Changing a nanobody's interface with a Paenibacillus DUF2187 protein

The target, a DUF2187 domain-containing protein from Paenibacillus: MYIFKGDVVRTRSGETGEITATWGVARAHAELRQDSDGRAVPIFQTEIVEVIRRGEPAKSKGRRHKA

The starting nanobody: QVQLQESGGGLEQPGGSLRLSCATSGVGFSIKFRGWYRQAPGKQRELVATFASDGSADYADFVEGRFTISRDNAKNTVYLQMNGLRPEDTAVYYCHARLRSLLTGPIYNYWGQGTQVTVSS

In silico complex, binder last:
């Protein structure tokens, strides 16, 4: 399961929200803006059990998209 | 039952340095992330740096290599070494921890009270 910035997800612990960044070796980490309080926290991407909704594609021209 | 206590903030000149500390008290948790966020007046709280339990560190792009996160597991303390300080680094810096209860399994996010960093222009 690939996770992209802008995706709305659910974690194993029941948190939901928008992925506002991804980083780490092999995309191990992400930033989750929690629906519950609007605060952004770091998570392991392996905590994500569902992509509720895909985000909009990145608009920056210097960025490469992956299949 | 988990508490985070920040220290080490203060007033510095541009180009100066500060070292922030955050001690974590409490038992019965697996620490997934520990790190620092900051909030300037009129802005949202934003990630500065975080240390993951897999041994890796993540930094916001604005850090530009100037800050280093480290830890002392024996003291349950995380540090932020801040070098090359700029006026735009002026903010309240908050310690954050993401923990899993070892007994019951829930995930918790804890925040410190904040420590002020001021860099004069």
């Amino acid at each position: 399961m690939y996770i992209f910035k802008g995706d709305v997800v659910r974690t194993r612990s029941g948190e939901t929200g928008e992925i506002t960044a991804t980083w780490g070796v092999a995309r191990a980490h992400a930033e989750l803006r929690q629906d519950s309080d609007g605060r952004a926290v770091p998570i392991f991407q392996t905590e994500i059990v569902e992509v509720i909704r895909r985000g909009e594609p990145a608009k920056s021209k210097g960025r490469r998209h992956k299949a | 039952q988990v508490q985070l206590q920040e220290s080490g903030g203060g007033l510095e000149q541009p180009g100066g340095s500060l070292r922030l500390s955050c001690a974590t008290s409490g038992v019965g948790f697996s620490i997934k992330f520990r790190g620092w966020y900051r909030q300037a007046p009129g802005k949202q709280r934003e990630l500065v740096a975080t240390f993951a339990s897999d041994g890796s560190a993540d930094y916001a792009d604005f850090v530009e290599g100037r800050f280093t996160i480290s830890r002392d597991n024996a003291k349950n303390t995380v540090y932020l070494q801040m070098n090359g300080l700029r006026p735009e680094d002026t903010a309240v810096y908050y310690c954050h921890a993401r923990l899993r209860s070892l007994l019951t399994g829930p995930i918790y996010n804890y925040w410190g009270q904040g420590t002020q960093v001021t860099v004069s222009s």

The site is mostly strand. The target's A40, V41, P42, I43 and F44 form a hydrophobic stretch, with W23 and H29 nearby, and its polar residues include R12, S13, E15, E31, R39 and E47. Numbering runs sequentially along each chain, with no antibody scheme. All structures and binding effects here are computed, not measured. Each trial modifies the reference, meaning the best design so far.

Trial 1. D58->H changes a CDR2 aspartate that lies against the target's W23 and H29 and hydrogen-bonds to both. The way I see it, this is a predicted gain for binding, and it becomes the reference. H58 keeps only the W23 packing, so the contacts don't explain the gain. Histidine may be cheaper than a carboxylate to shield from water.

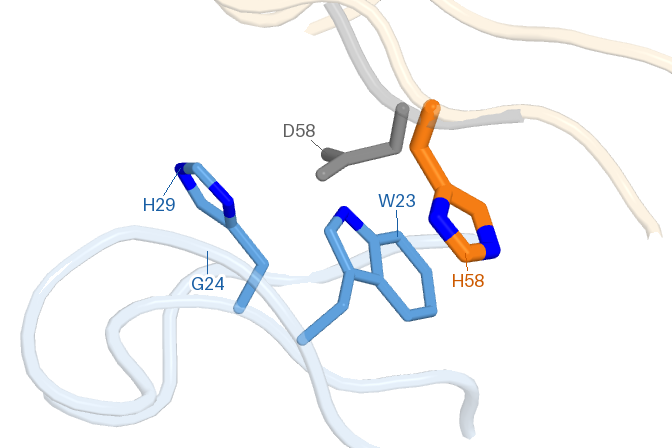
D58->H beside target W23, G24 and H29, with the old side chain gray, the new one orange and target residues blue. Here and below, any dashes link polar atoms that lie close in one sampled model; the discussion ignores those that don't recur across predictions.

Trial 2. S53->R/H58->M/H96->Y changes residues that respectively graze the target's F44, rest on its W23 and rest on its P42. Relative to the reference, the set is likely very detrimental to binding. M58 holds W23 and Y96 adds target V41, but the binder's Y37 and N109 lose packing on the hydrophobic stretch. The tyrosine may crowd them, though its effect isn't isolated.

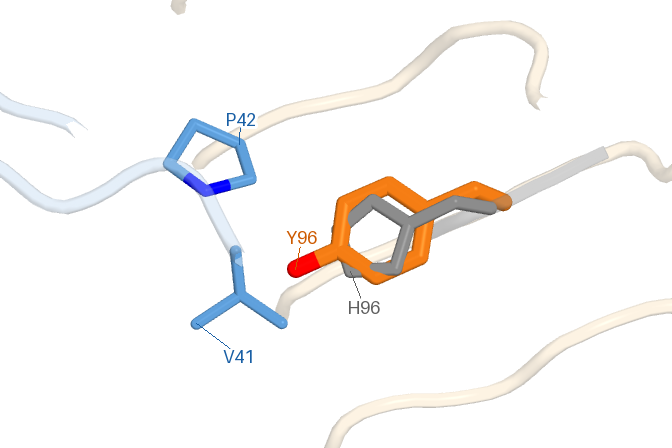
H96->Y beside target V41 and P42.

Trial 3. F33->L replaces a CDR1 ring nestled among the target's H29, P42, I43 and F44. For this mutant, predicted binding is sharply diminished. The model can't place the binder reliably. Leucine is still hydrophobic, so the position probably needs a broad, flat ring as well.

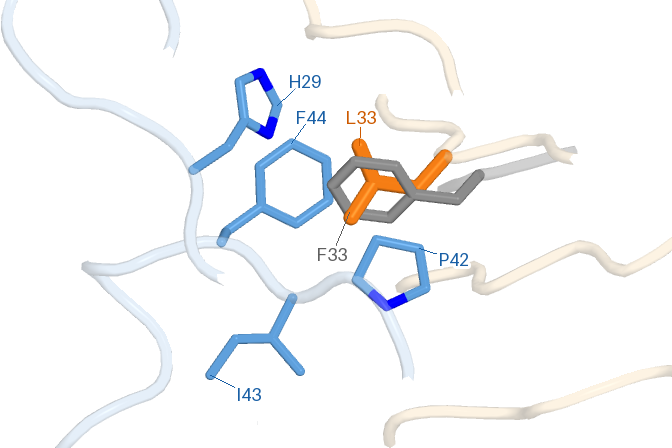
F33->L among target H29, P42, I43 and F44.

Trial 4. R98->D reverses the charge of a CDR3 arginine that forms salt bridges with the target's E15 and E47 and leans on its I43. This binder is predicted to underperform the reference badly. No dependable complex emerges, plausibly because the aspartate is repelled by the glutamates that attract arginine.

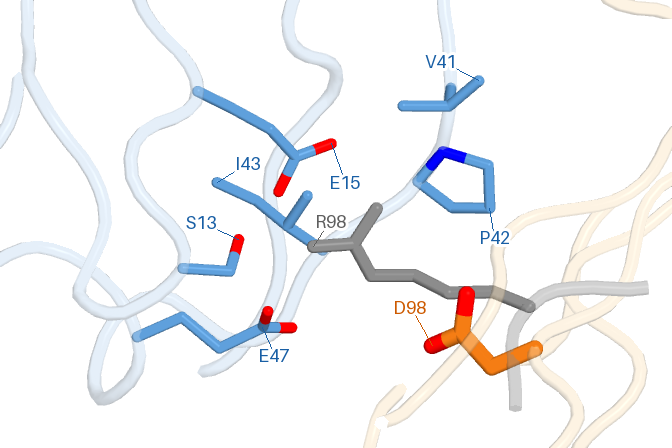
R98->D laid onto the reference pose, near target E15, I43 and E47.

Trial 5. S53->T/R100->P/N109->F changes a serine grazing target F44, an arginine close to the like charge of target R12, and an asparagine against target V41. I read the prediction as a large loss for binding. There is no trustworthy pose to inspect. Proline could distort CDR3, or phenylalanine could be too bulky.

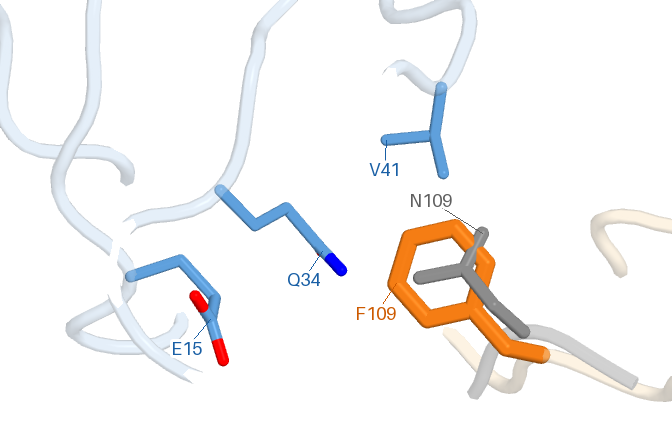
N109->F near target E15, Q34 and V41.

Trial 6. T50->F/H58->Y/H96->I replaces the binder's T50 and H96, both on target P42, and the histidine on target W23. The combination is likely to be much worse for binding than the reference. F50 meets the target's W23 and H29, Y58 stays on W23, and I96 moves to target V41, while binder D54 loses its hydrogen bond to H29. Uncovering part of P42 may be one cost.

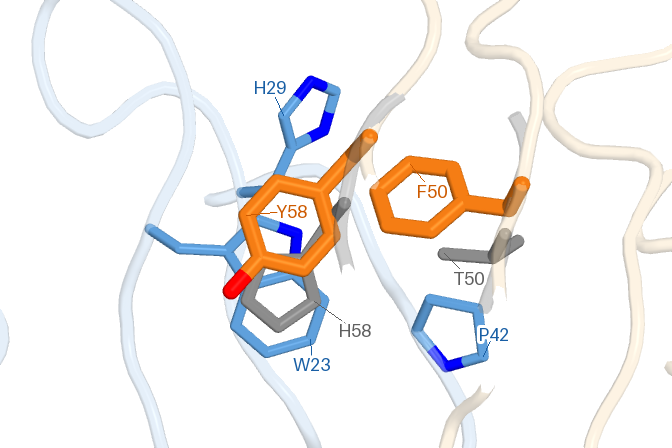
T50->F/H58->Y with target W23, H29 and P42.

Trial 7. S56->Y/H58->W/H96->F puts larger aromatics where the binder brushes target H29 and contacts target W23 and P42. The mutant's computed binding is diminished. Y56 spreads over the target's W23, G24, V25 and H29, and F96 adds its V41, so extra contact alone isn't enough. As with Y96, binder Y37 comes off P42, which again suggests crowding.

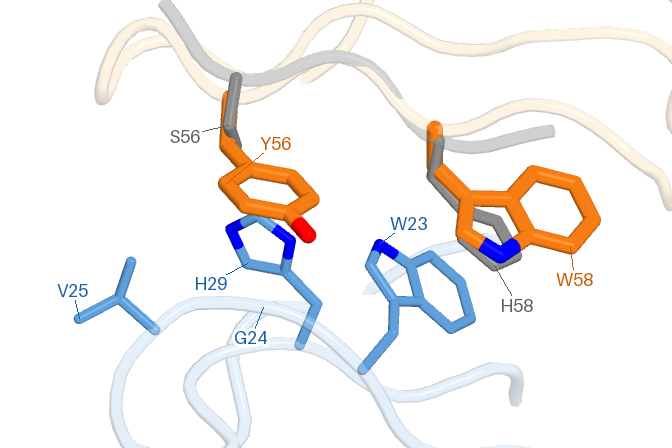
S56->Y/H58->W with target W23, G24, V25 and H29.

Trial 8. S53->W enlarges a CDR2 serine that only just reaches the target's F44. The binder with this change is expected to underperform the reference. W53 does settle against F44, so the contacts leave the loss unexplained. Perhaps the loop accommodates such bulk poorly.

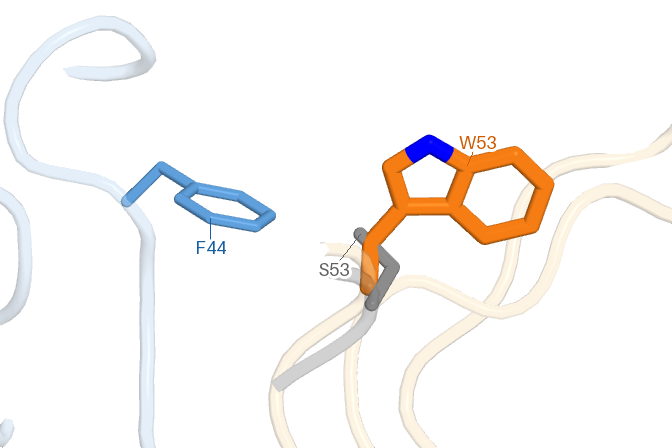
S53->W beside target F44.

Trial 9. R98->K keeps the positive charge that pairs with the target's E15 and E47. As I see it, this is a major predicted loss for binding. The binder's placement becomes uncertain. Charge alone seems insufficient, probably because arginine's wide guanidinium group can span both glutamates better than lysine's single amine.

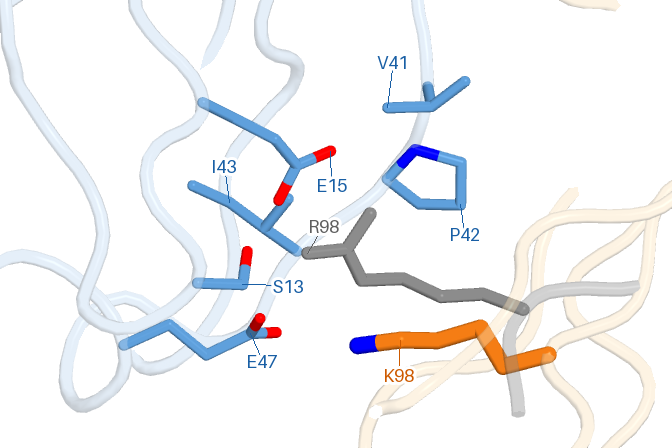
R98->K laid onto the reference pose, near target E15, I43 and E47.

Trial 10. T50->S/S56->A/I107->Y trims the residues on target P42 and near target H29, and enlarges the one on target S13. Against the reference, this is likely strongly detrimental to binding. Y107 makes a backbone hydrogen bond with S13 and meets target E47, but S50 hardly reaches P42. Losing threonine's methyl group may outweigh those additions.

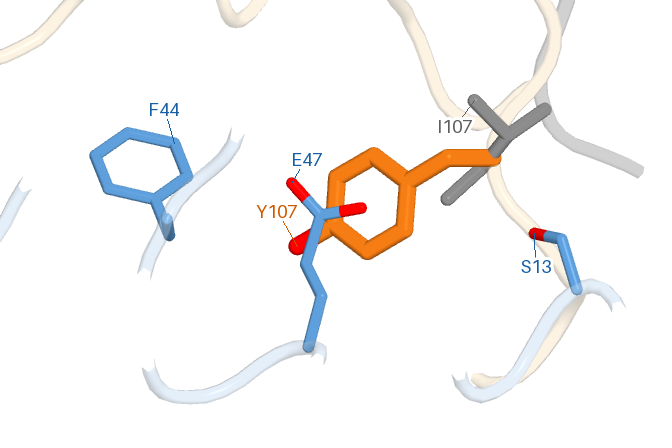
I107->Y with target S13, F44 and E47.

Trial 11. K32->L/R34->M/S53->A changes a CDR1 lysine lying on target F44, an arginine with no steady target contact, and the serine skimming F44. The mutant's predicted binding is enhanced, and all three changes join the reference. L32 stays on F44, A53 still skims it, M34 makes no lasting contact, and binder H96 picks up target V41. Less polar surroundings may suit the F44 ring, but no single change can take the credit.

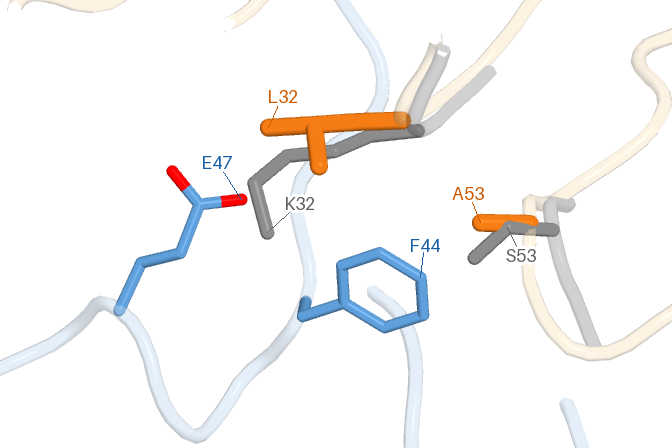
K32->L/S53->A near target F44 and E47.

Trial 12. H58->L/I107->N/N109->P changes the histidine on target W23, an isoleucine brushing target S13 and E47, and the asparagine on target V41. This binder is predicted to fall far short of the reference. The pose shifts: L58 meets the target's A21, W23 and E31, neither new CDR3 residue holds a contact, and binder Y37 and T50 leave target P42. The binder seems to trade the hydrophobic stretch for the W23 side.

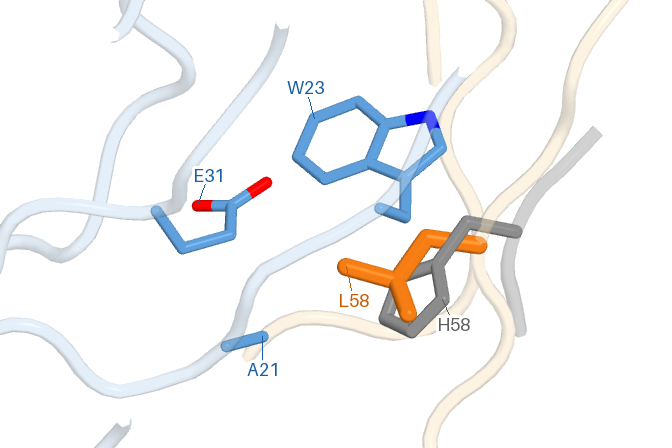
H58->L near target A21, W23 and E31, with the old binder laid onto the new pose.

Trial 13. R98->Q puts a neutral amide in place of the arginine bridging target E15 and E47. To my eye, the modelled result is a heavy loss for binding. Q98 hydrogen-bonds to the backbone of target P42, and the binder shifts toward target W23. The missing salt bridges probably help set its orientation.

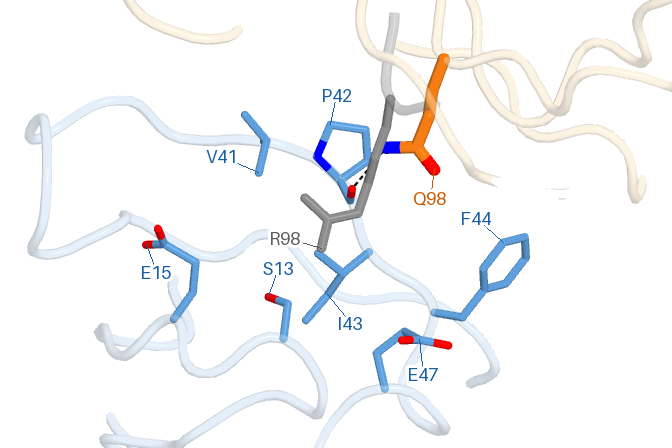
R98->Q with target E15, P42, I43 and E47.

Trial 14. S30->R/F33->Y/R100->Q changes the ring among target H29, P42, I43 and F44, plus two residues that have no steady contact in the reference. The set is likely beneficial for binding and becomes the new reference. Y33 keeps the packing and adds hydrogen bonds to H29 and the backbone of I43 and F44. Binder S56 also bonds to H29, while Q100 grazes target R12 and R30 stays free. The new hydroxyl is a plausible cause, though it isn't tested alone.

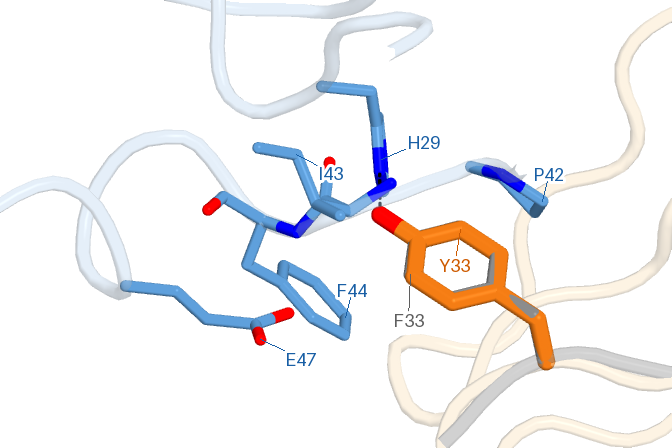
F33->Y among target H29, P42, I43 and F44.

Trial 15. L32->I/R98->Q/I107->L changes the leucine on target F44, the bridging arginine, and a residue skimming target R12, S13 and E47. In this mutant, computed binding is greatly diminished. I32 keeps F44 and L107 rests on E47, but Q98 makes only glancing contacts. Given trial 13, losing the salt bridges could be explanation enough.

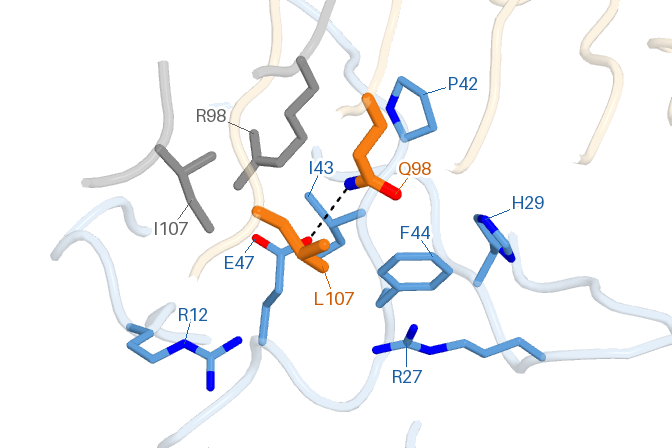
R98->Q/I107->L near target R12, P42, I43 and E47.

Trial 16. L32->A/R98->D/I107->D shrinks the residue on target F44, and puts acids in place of the bridging arginine and the isoleucine near target E47. The binder is expected to trail the reference by a wide margin. No convincing bound arrangement appears, which fits repulsion from the target's glutamates.

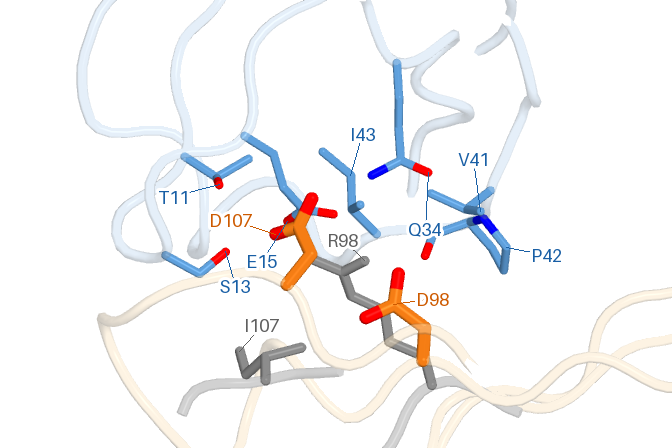
R98->D/I107->D laid onto the reference pose, near target S13, E15, V41 and I43.

Trial 17. Y33->F/A52->S/R98->K removes the hydroxyl bonded to the target's H29 and backbone, changes an alanine grazing its H29 and F44, and replaces the bridging arginine. The way I read it, this is a large predicted loss for binding. In a shifted pose, S52 bonds to H29, and K98 pairs with the target's E47 but not its E15. That supports the idea that lysine can do only part of arginine's job.

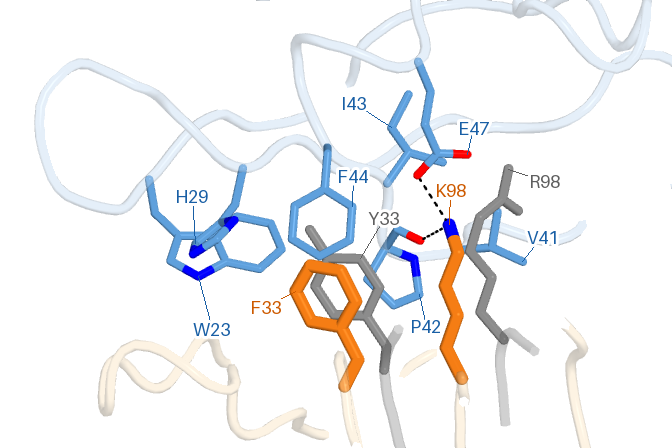
Y33->F/R98->K with target W23, H29, P42 and E47.

Trial 18. Y33->R replaces the ring that both packs and hydrogen-bonds between target H29 and the hydrophobic stretch. Relative to the reference, it is likely very harmful to binding. The model finds no reliable placement. A flexible, charged chain presumably fills this largely nonpolar spot poorly.

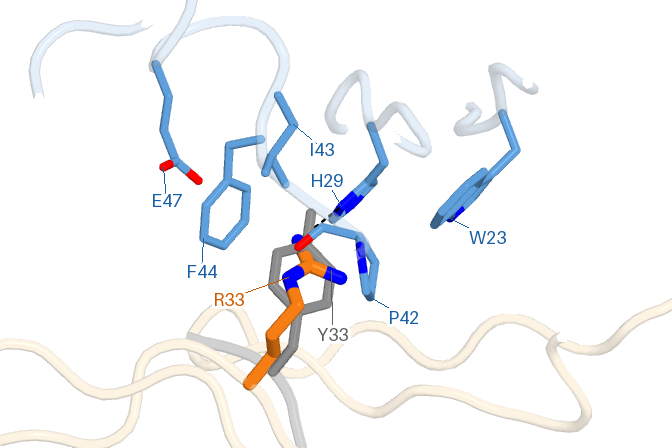
Y33->R among target H29, P42, I43 and F44.

Trial 19. Y33->F/S56->T/N109->S changes three hydrogen-bonding residues: Y33 reaches the target's H29 and backbone, S56 its H29, and N109 its E15. The mutant's predicted binding is much diminished. F33 keeps the ring's packing, T56 leans on H29 and S109 brushes target V41, but none keeps its hydrogen bonds. Together, those bonds appear to matter a good deal.

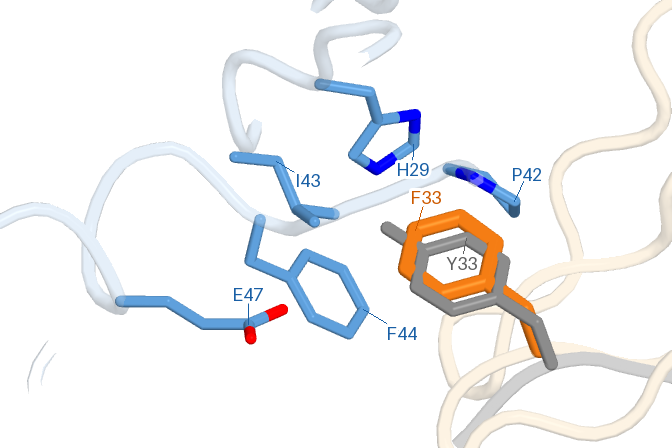
Y33->F among target H29, P42, I43 and F44.

The best design comes from trial 14. It carries S30->R/K32->L/F33->Y/R34->M/S53->A/D58->H/R100->Q, has a confidently modelled interface, and is predicted to bind far better than the start.

Its sequence: QVQLQESGGGLEQPGGSLRLSCATSGVGFRILYMGWYRQAPGKQRELVATFAADGSAHYADFVEGRFTISRDNAKNTVYLQMNGLRPEDTAVYYCHARLQSLLTGPIYNYWGQGTQVTVSS

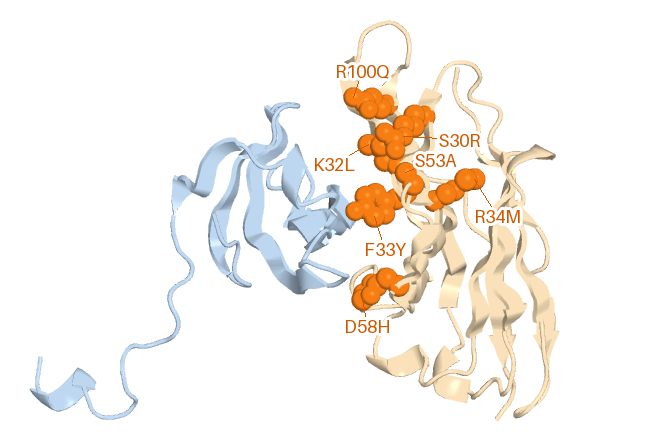
The final complex, with the target pale blue, the binder pale orange and side chains that differ from the start as orange spheres.

So what does this target want? The predictions favor two anchors on the binder: arginine at 98, spanning target E15 and E47, and an aromatic ring at 33, preferably tyrosine, bonding to target H29 and the backbone of I43 and F44. Around them, they favor binder Y37, T50 and H96 covering target P42, and modest nonpolar side chains at 32 and 53 beside F44. The best design also keeps binder D54 and S56 bonded to H29, H58 on target W23, and N109 bonded to E15.

The predictions disfavor every tested replacement of binder R98, even lysine, along with leucine or arginine at 33 and tryptophan at 53. Combinations that put larger rings at 50 or 96, or that pull the binder off target P42, also fare poorly even when they add contacts elsewhere.